# Fitting a minibinder to an archaeal cofactor biosynthesis protein

An isoleucine sits on a helix just beyond a loop with two consecutive glycines, a greasy knob beside a stretch of bare backbone. It marks our site on the target, an archaeal dinitrogenase iron-molybdenum cofactor biosynthesis protein.

Target: MRIAASTTKGGLDDVVTDIFGRAPCFTIVDVKDGKVGSFEVVKNESAAASGGAGIAASQLMVDRDVDAVLTGKLGPNAYNVLNAAGIKVYMAAGIKVSEAVEKLLRGELEEITAPSGGKGGGMGRGMGRGMGRGMGRGRF

Starting binder, 66 residues: HNPFAGFSRREKEIAKRPIRRIIRSLRQQIAEIVSSGNFGEEDEQERMRLVYKIIVLKRILRLLSQ

Structure prediction before any mutation:
């Protein structure tokens, strides 16, 4: 199993970033038999790109045969590519990479099933119903 | 279930070569879009279409590698 964490400097002691597409690098961790094996740090060459950083980062995950992503926020294009590839995404921003990997293996991380700021989330039936109240139950 | 289970190792390798070639061509097309400068919304959509093709082809490669 190959797990990619969005990181600033990289490594198991680094912290998962709160953004995906423009993270300075990714720490890719190999897990075998429930145990961390090796890792590599991959520079994100598209972090400073004028556009398309989310798609580029998602393509990198596809190209590196990543099975799961540990990150924070990601846009709809990044999410759509990862989802099409069967790459699951987990909220782990602010957690040390080694700890986040262990939490993932124990099923303790929340899966991200909709992009940040995307329109597909809780809006599946709004246009057909006049859903003025929506999902606004005390949320900011 | 692997639809290529009845294929020999040689037949699987013959099938993989053109698929790898297509993936390389798709990556080159993406590189050309990125290098042409002005990366707008249409360029993002085109890149996503090319990446989706890579995803499909990589899935076929996995089945041929089992």
């Amino acid at each position: 199993m190959r797990i990619a964490a969005s990181t600033t400097k990289g490594g198991l002691d680094d912290v998962v970033t709160d953004i995906f597409g423009r993270a300075p690098c990714f720490t890719i961790v190999d897990v075998k038999d429930g145990k961390v094996g090796s890792f590599e740090v991959v520079k994100n060459e598209s972090a400073a790109a004028s556009g398309g950083a989310g798609i580029a980062a998602s393509q990198l995950m596809v190209d590196r045969d990543v099975d799961a992503v540990l990150t924070g926020k990601l846009g709809p294009n990044a999410y759509n590519v990862l989802n099409a590839a069967g790459i699951k995404v987990y909220m782990a921003a602010g957690i040390k990479v080694s700890e986040a990997v262990e939490k993932l293996l124990r099923g303790e991380l929340e899966e991200i099933t909709a992009p940040s700021g995307g329109k597909g989330g809780g809006m599946g039936r709004g246009m057909g119903r006049g859903m003025g109240r929506g999902m606004g139950r005390g949320r900011f | 279930h692997n639809p290529f289970a009845g294929f020999s190792r040689r037949e699987k390798e013959i099938a993989k070569r053109p698929i790898r070639r297509i993936i390389r061509s798709l990556r080159q097309q993406i590189a050309e879009i990125v290098s042409s400068g002005n990366f707008g919304e249409e360029d993002e959509q085109e890149r996503m279409r090319l990446v989706y093709k890579i995803i499909v082809l990589k899935r076929i490669l996995r089945l041929l590698s089992q």

That knob is the target's Ile55, not to be confused with the binder's own Ile55. The binder makes most of its contacts through helix 2, with help from helix 1 and the connecting loop. Each trial mutates the baseline, meaning the best binder so far. However believable they look, all structures and binding outcomes here are computed rather than measured.

## Trial 1: F39H, R47E, I55N

Problem: The binder's loop residue Phe39 rests on target Gly51. On helix 2, Arg47 lies against target Ile55 and Ala56 and hydrogen-bonds to Gln59, while binder Ile55 meets target Val62, Ala84 and Ala85. What do F39H, R47E and I55N do?

Solution: By the model, binding becomes far less likely, and no reliable placement emerges. Polar asparagine probably suits the nonpolar patch poorly, though any of the three could be responsible.

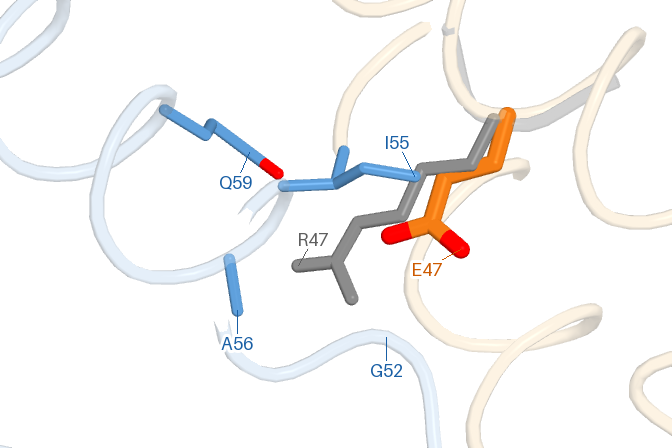
R47E overlaid on the baseline pose, with the old side chain gray, the new one orange, and target Gly52, Ile55, Ala56 and Gln59 blue. The close-ups each come from a single predicted structure, whose polar contacts are dashed; the discussion ignores those that don't recur across predictions.

## Trial 2: F39I, E44W, I55M

Problem: Glu44, on binder helix 2, touches target Ile55 and hydrogen-bonds to Asn77 and the Gly52 backbone. What if E44W joins F39I and I55M, at the positions facing target Gly51 and Val62?

Solution: This variant is far less likely to bind, according to the model, which cannot place it with confidence. Tryptophan may be too bulky beside the glycine loop, but its effect is not isolated.

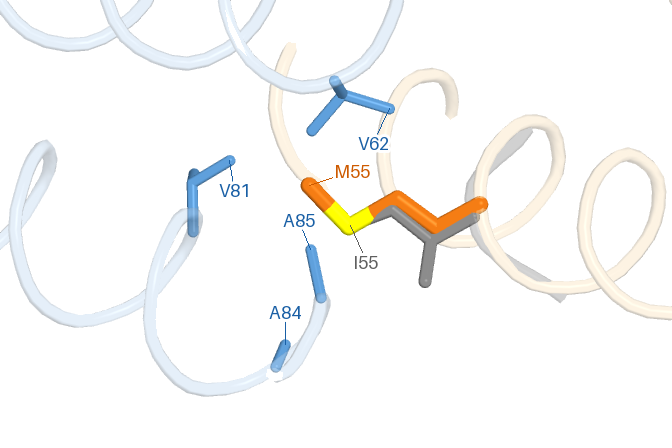
I55M overlaid on the baseline pose, with target Val62, Val81, Ala84 and Ala85.

## Trial 3: R27I, R62M

Problem: Binder Arg27, on helix 1, forms a salt bridge with target Asp63, and binder Arg62, on helix 2, grazes target Asp65. How do R27I and R62M fare?

Solution: The modelled chance of binding falls steeply, leaving no dependable pose. Losing two positive charges plausibly weakens attraction to this acidic edge.

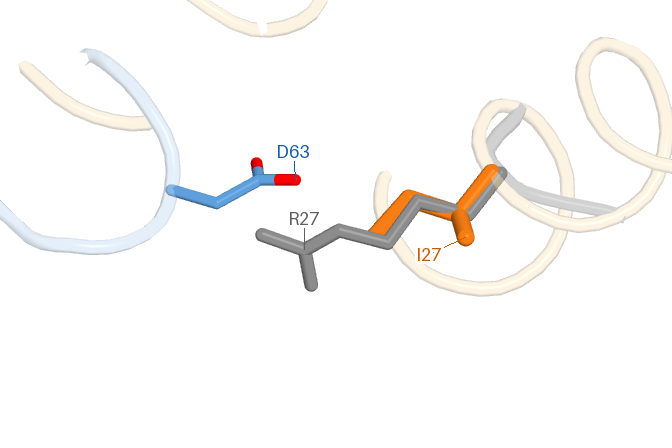
R27I overlaid on the baseline pose, with target Asp63.

## Trial 4: E44I, R59P

Problem: Binder Glu44 links target Gly52 and Asn77, while Arg59, further along helix 2, brushes target Ala84 and Ala85. What follows from E44I and R59P?

Solution: The model finds binding much less likely. Ile44 still touches target Ile55 but loses both hydrogen bonds, and Pro59 makes no lasting contact. Proline, lacking a backbone NH, may also disrupt the helix.

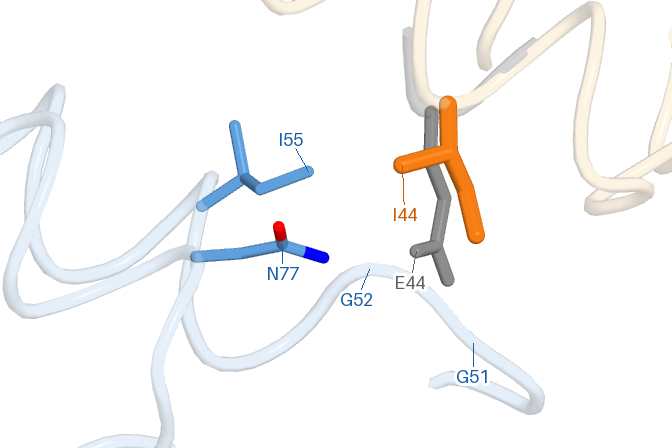
E44I with target Gly51, Gly52, Ile55 and Asn77.

## Trial 5: Y52T, I55L

Problem: On binder helix 2, Tyr52 covers target Val81 and Ala84, and binder Ile55 covers target Val62, Ala84 and Ala85. What about Y52T with I55L?

Solution: Binding is predicted to be far less likely, with no convincing pose. Threonine offers less surface than tyrosine and leucine branches differently from isoleucine, so either could spoil the fit.

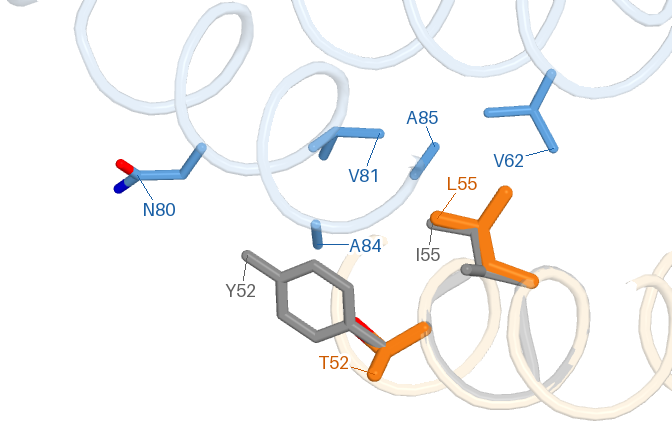
I55L and Y52T overlaid on the baseline pose, with target Val62, Val81, Ala84 and Ala85.

## Trial 6: V51Y, I54H, K58T

Problem: Along binder helix 2, Val51 meets target Gln59 and Ile54 skims target Asp63. Binder Lys58 leans on target Val62, hydrogen-bonds to the Val62 and Asp63 backbones, and pairs with Asp65. How do V51Y, I54H and K58T affect binding?

Solution: They make it far less likely in the model, and the binder's position becomes uncertain. Threonine lacks lysine's reach and charge, and tyrosine may crowd target Gln59.

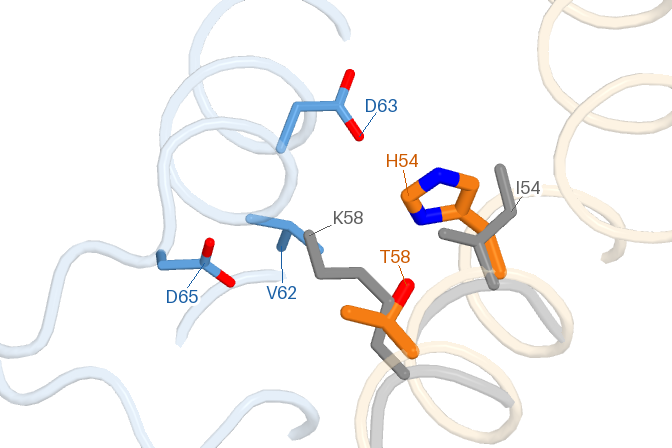
K58T and I54H overlaid on the baseline pose, with target Val62, Asp63 and Asp65.

## Trial 7: F39D, E44Q, R49N

Problem: Binder Phe39 sits on target Gly51, and Glu44 contacts target Gly52, Ile55 and Asn77. Arg49, on helix 2, has no regular partner. What comes of F39D, E44Q and R49N?

Solution: The design is more likely to bind, by the model, and becomes the baseline. Asp39 stays against target Gly51 and hydrogen-bonds to its backbone and to Ser50. Gln44 rests on target Gly52 and Ile55 without glutamate's hydrogen bonds, and Asn49 remains unengaged. A small hydrogen-bond acceptor may suit the target's exposed loop, though no single mutation can take the credit.

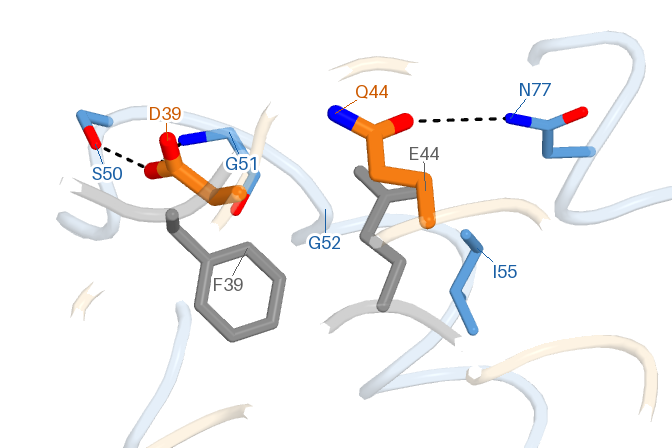
E44Q and F39D with target Ser50, Gly51, Gly52, Ile55 and Asn77.

## Trial 8: R27W, D39L

Problem: Binder Arg27 pairs with target Asp63, and Asp39 bonds to target Ser50 and Gly51. What happens with R27W and D39L?

Solution: Predicted binding becomes much less likely. The binder shifts, with Trp27 lying on target Gln59 and Asp63 and Leu39 holding no steady contact. Binder Ile30 and Gln44 also lose target Gln59 and Gly52, respectively. Removing two polar attachments may let the binder slide.

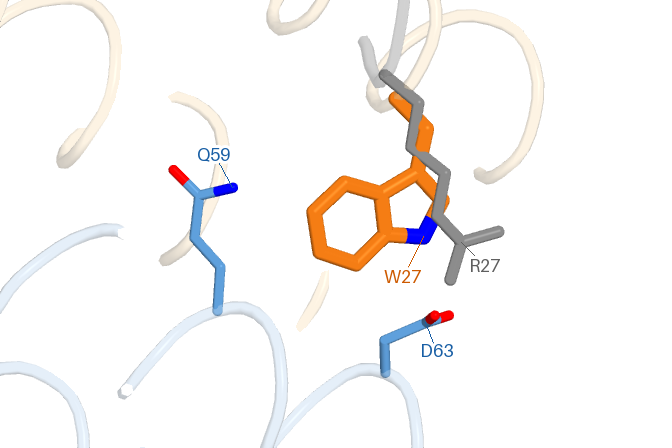
R27W with target Gln59 and Asp63.

## Trial 9: R47M, V51Y

Problem: Binder Arg47 and Val51 both contact target Gln59, and the arginine also covers target Ile55 and Ala56. Where do R47M and V51Y lead?

Solution: The model rates the pair far less likely to bind and settles on no pose. Both variants with Tyr51 have now fared badly, hinting that a ring is too large there, although neither tests it alone.

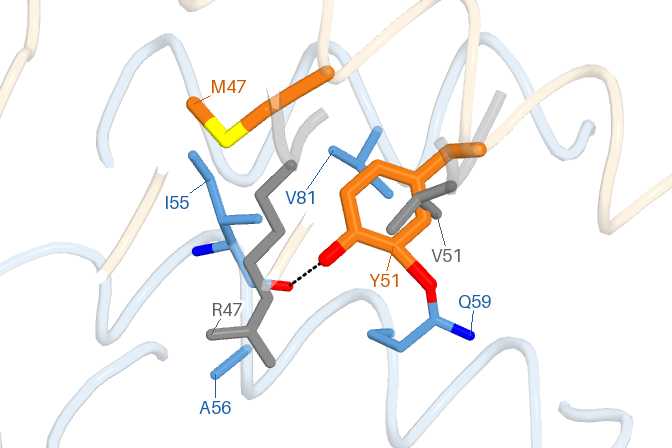
V51Y and R47M with target Ile55, Ala56, Gln59 and Val81.

## Trial 10: R47K, K58M

Problem: Binder Arg47 hydrogen-bonds to target Gln59, while Lys58 engages the target's Val62 backbone and Asp65. What is the effect of R47K and K58M?

Solution: Computed binding is far less likely. Lys47 only grazes target Gly51, Gly52 and Ile55, Met58 only brushes target Val62 and Asp63, and binder Gln44 loses target Gly52. Methionine cannot replace lysine's salt bridge or hydrogen bond, which probably contributes.

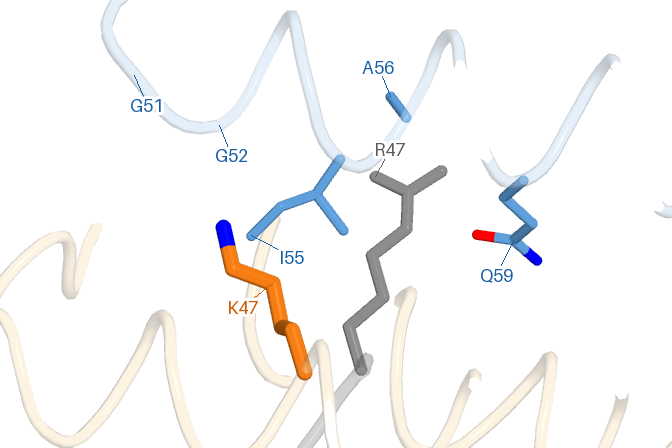
R47K with target Gly51, Gly52, Ile55, Ala56 and Gln59.

## Trial 11: M48V, Y52W

Problem: On binder helix 2, Met48 spans target Ile55, Asn77 and Val81, and Tyr52 covers target Val81 and Ala84. How does the site take M48V and Y52W?

Solution: By the model, this binder is much less likely to bind and has no trustworthy placement. Valine may be too short for that span, or tryptophan too broad for its patch.

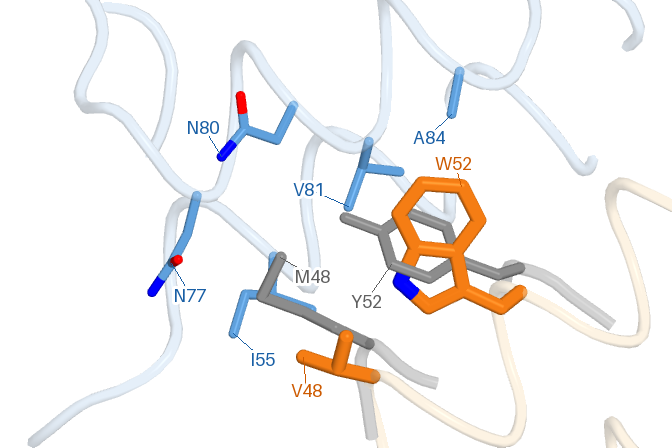
M48V and Y52W with target Ile55, Asn77, Asn80, Val81 and Ala84.

## Trial 12: N38R, R47M

Problem: The binder's loop residue Asn38 has no steady partner, whereas Arg47 contacts target Ile55, Ala56 and Gln59. What do N38R and R47M bring?

Solution: Binding becomes more likely in the model, and both mutations enter the baseline. Met47 lies against target Gly52 and Ile55, while Arg38 stays free. Binder Arg27 gains packing on target Asp63, as does Val51 on target Val81. The binder's Gly37 backbone now hydrogen-bonds to target Ser50, though Asp39 loses its bond to target Gly51.

Flexible, nonpolar methionine plausibly suits the isoleucine knob, but Arg38 could help indirectly. The result also points toward V51Y as the trouble in trial 9.

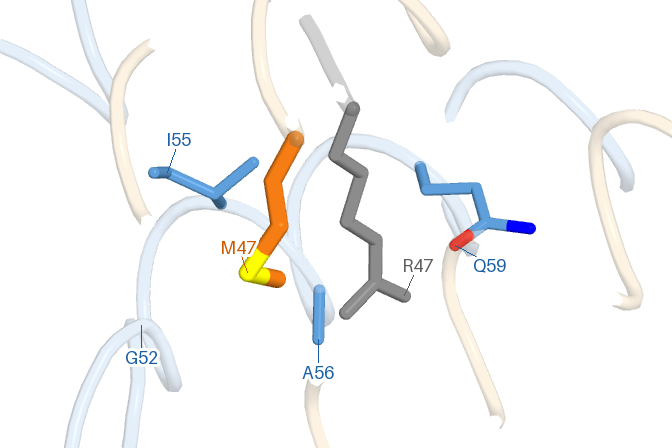
R47M with target Gly52, Ile55, Ala56 and Gln59.

## Trial 13: R20N, I22R

Problem: Arg20 and Ile22, on binder helix 1, make no consistent target contact. Do R20N and I22R matter?

Solution: The modelled likelihood of binding is about the same, so the baseline stays. Neither new residue engages the target, which may explain the tolerance. Binder Lys58 loses its hydrogen bond to target Val62 at no evident cost.

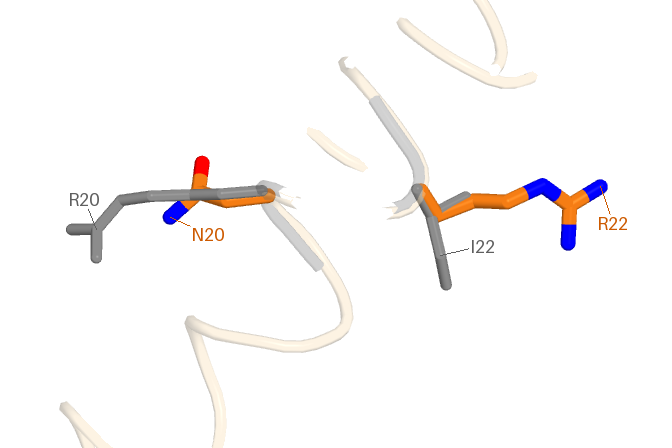
R20N and I22R, with no target residue near enough to draw.

## Trial 14: V34A, Q44R, I55Y

Problem: Val34, on binder helix 1, skims target Ser46 and Ala49. Binder Gln44 touches target Gly52 and Ile55 and now hydrogen-bonds to Asn77, while binder Ile55 meets target Val62, Ala84 and Ala85. What about V34A, Q44R and I55Y?

Solution: The model judges binding far less likely and offers no firm pose. Arginine or tyrosine may overfill a snug position, though their effects cannot be separated.

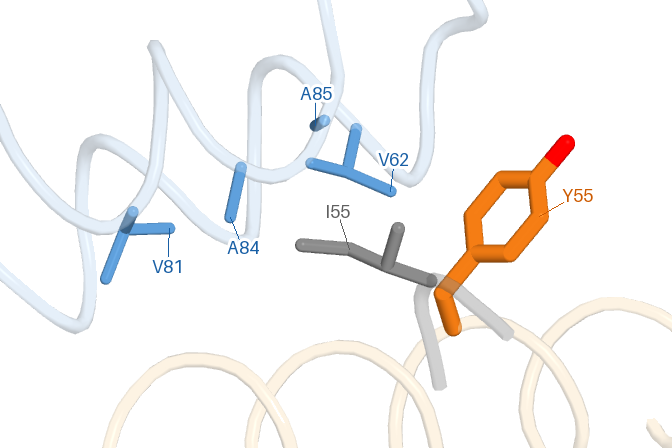
I55Y overlaid on the baseline pose, with target Val62, Val81, Ala84 and Ala85.

## Trial 15: I23A, V34M, S36A

Problem: On binder helix 1, Ile23 and Ser36 lack steady target contacts, and Val34 just reaches target Ser46 and Ala49. What changes with I23A, V34M and S36A?

Solution: Predicted binding is about as likely as before, and the baseline stands. Met34 additionally brushes target Gly51, Gly52 and Ala56, the new alanines stay unengaged, and binder Gly37 loses its bond to target Ser50. Such glancing contacts probably add little.

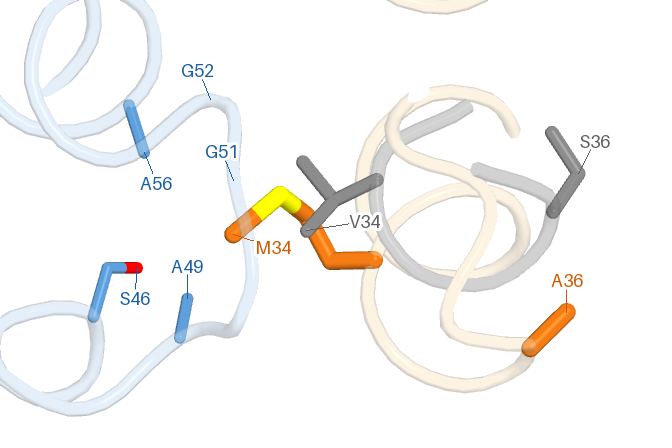
V34M and S36A with target Ser46, Ala49, Gly51, Gly52 and Ala56.

## Trial 16: D39V, M47Q, V51I

Problem: Binder Asp39 rests on target Ser50 and Gly51, Met47 on target Gly52 and Ile55, and Val51 on target Gln59 and Val81. How do D39V, M47Q and V51I compare?

Solution: The model sees little difference in the chance of binding, so none is kept. Val39, Gln47 and Ile51 retain target Gly51, Ile55 and Gln59, respectively. Binder Arg27, Gly37 and Gln44 also shed contacts, so the thinner interface does not explain the even result.

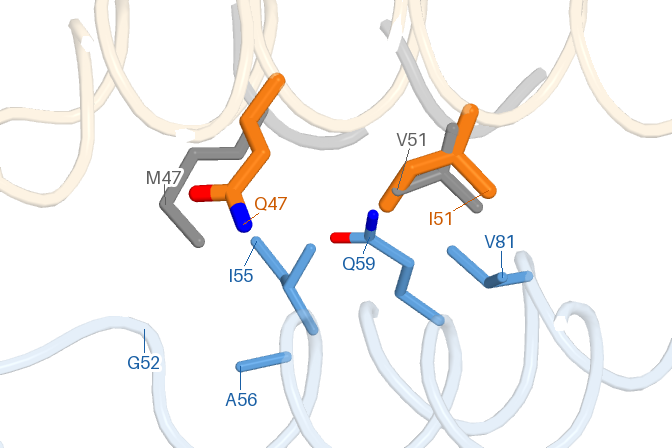
M47Q and V51I with target Gly52, Ile55, Ala56, Gln59 and Val81.

## Trial 17: R27K, I30A

Problem: On binder helix 1, Arg27 pairs with target Asp63 and Ile30 leans on target Gln59. What do R27K and I30A do?

Solution: Binding remains about equally likely by the model, and the baseline is unchanged. Lys27 preserves the packing and salt bridge, Ala30 scarcely reaches target Gln59, and binder Met47 loses target Gly52. Positive charge at 27 seems to matter more than bulk at 30.

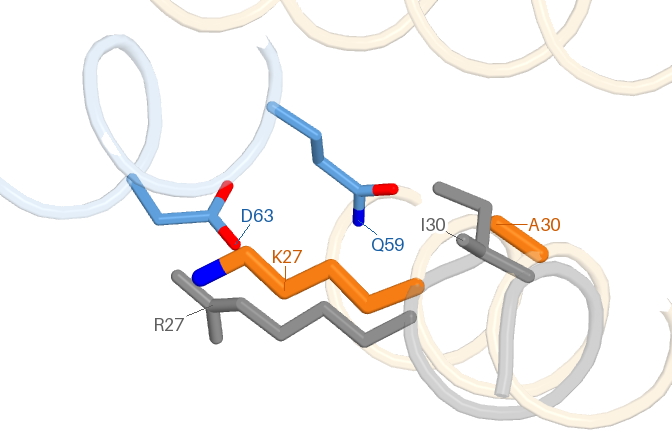
R27K and I30A with target Gln59 and Asp63.

## What this target wants from a binder

The best design comes from trial 12 and carries N38R, F39D, E44Q, R47M and R49N. By the model, it is far more likely to bind than the start, with a confidently predicted interface.

Final binder: HNPFAGFSRREKEIAKRPIRRIIRSLRQQIAEIVSSGRDGEEDQQEMMNLVYKIIVLKRILRLLSQ

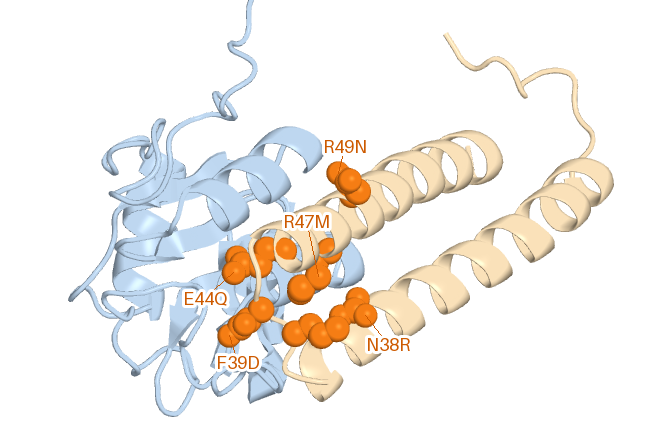
The final complex, with the target pale blue, the binder pale orange and side chains that differ from the start as orange spheres.

Because mutations always came in groups, preferences at single positions are inferences. The predictions favor a largely nonpolar stripe on binder helix 2, where Met47, Met48, Val51, Tyr52 and Ile55 cover target Ile55, Val62, Val81, Ala84 and Ala85. Every variant altering binder position 48, 52 or 55 fares much worse, whereas glutamine at 47 and isoleucine at 51 appear tolerated.

At the acidic edge, the predictions favor positive charge: arginine or lysine at binder position 27 for target Asp63, and Lys58 for target Asp65 and the nearby backbone. Near the glycine loop, they favor binder Gln44, which also reaches target Asn77, and a compact residue such as aspartate or valine at 39. Binder Glu41 adds a salt bridge to target Lys119, though no trial tests it.

The changes to avoid, by these predictions, are stripping the charge from binder position 27 or 58, putting proline in helix 2, and forcing large rings into positions 44, 51 or 55.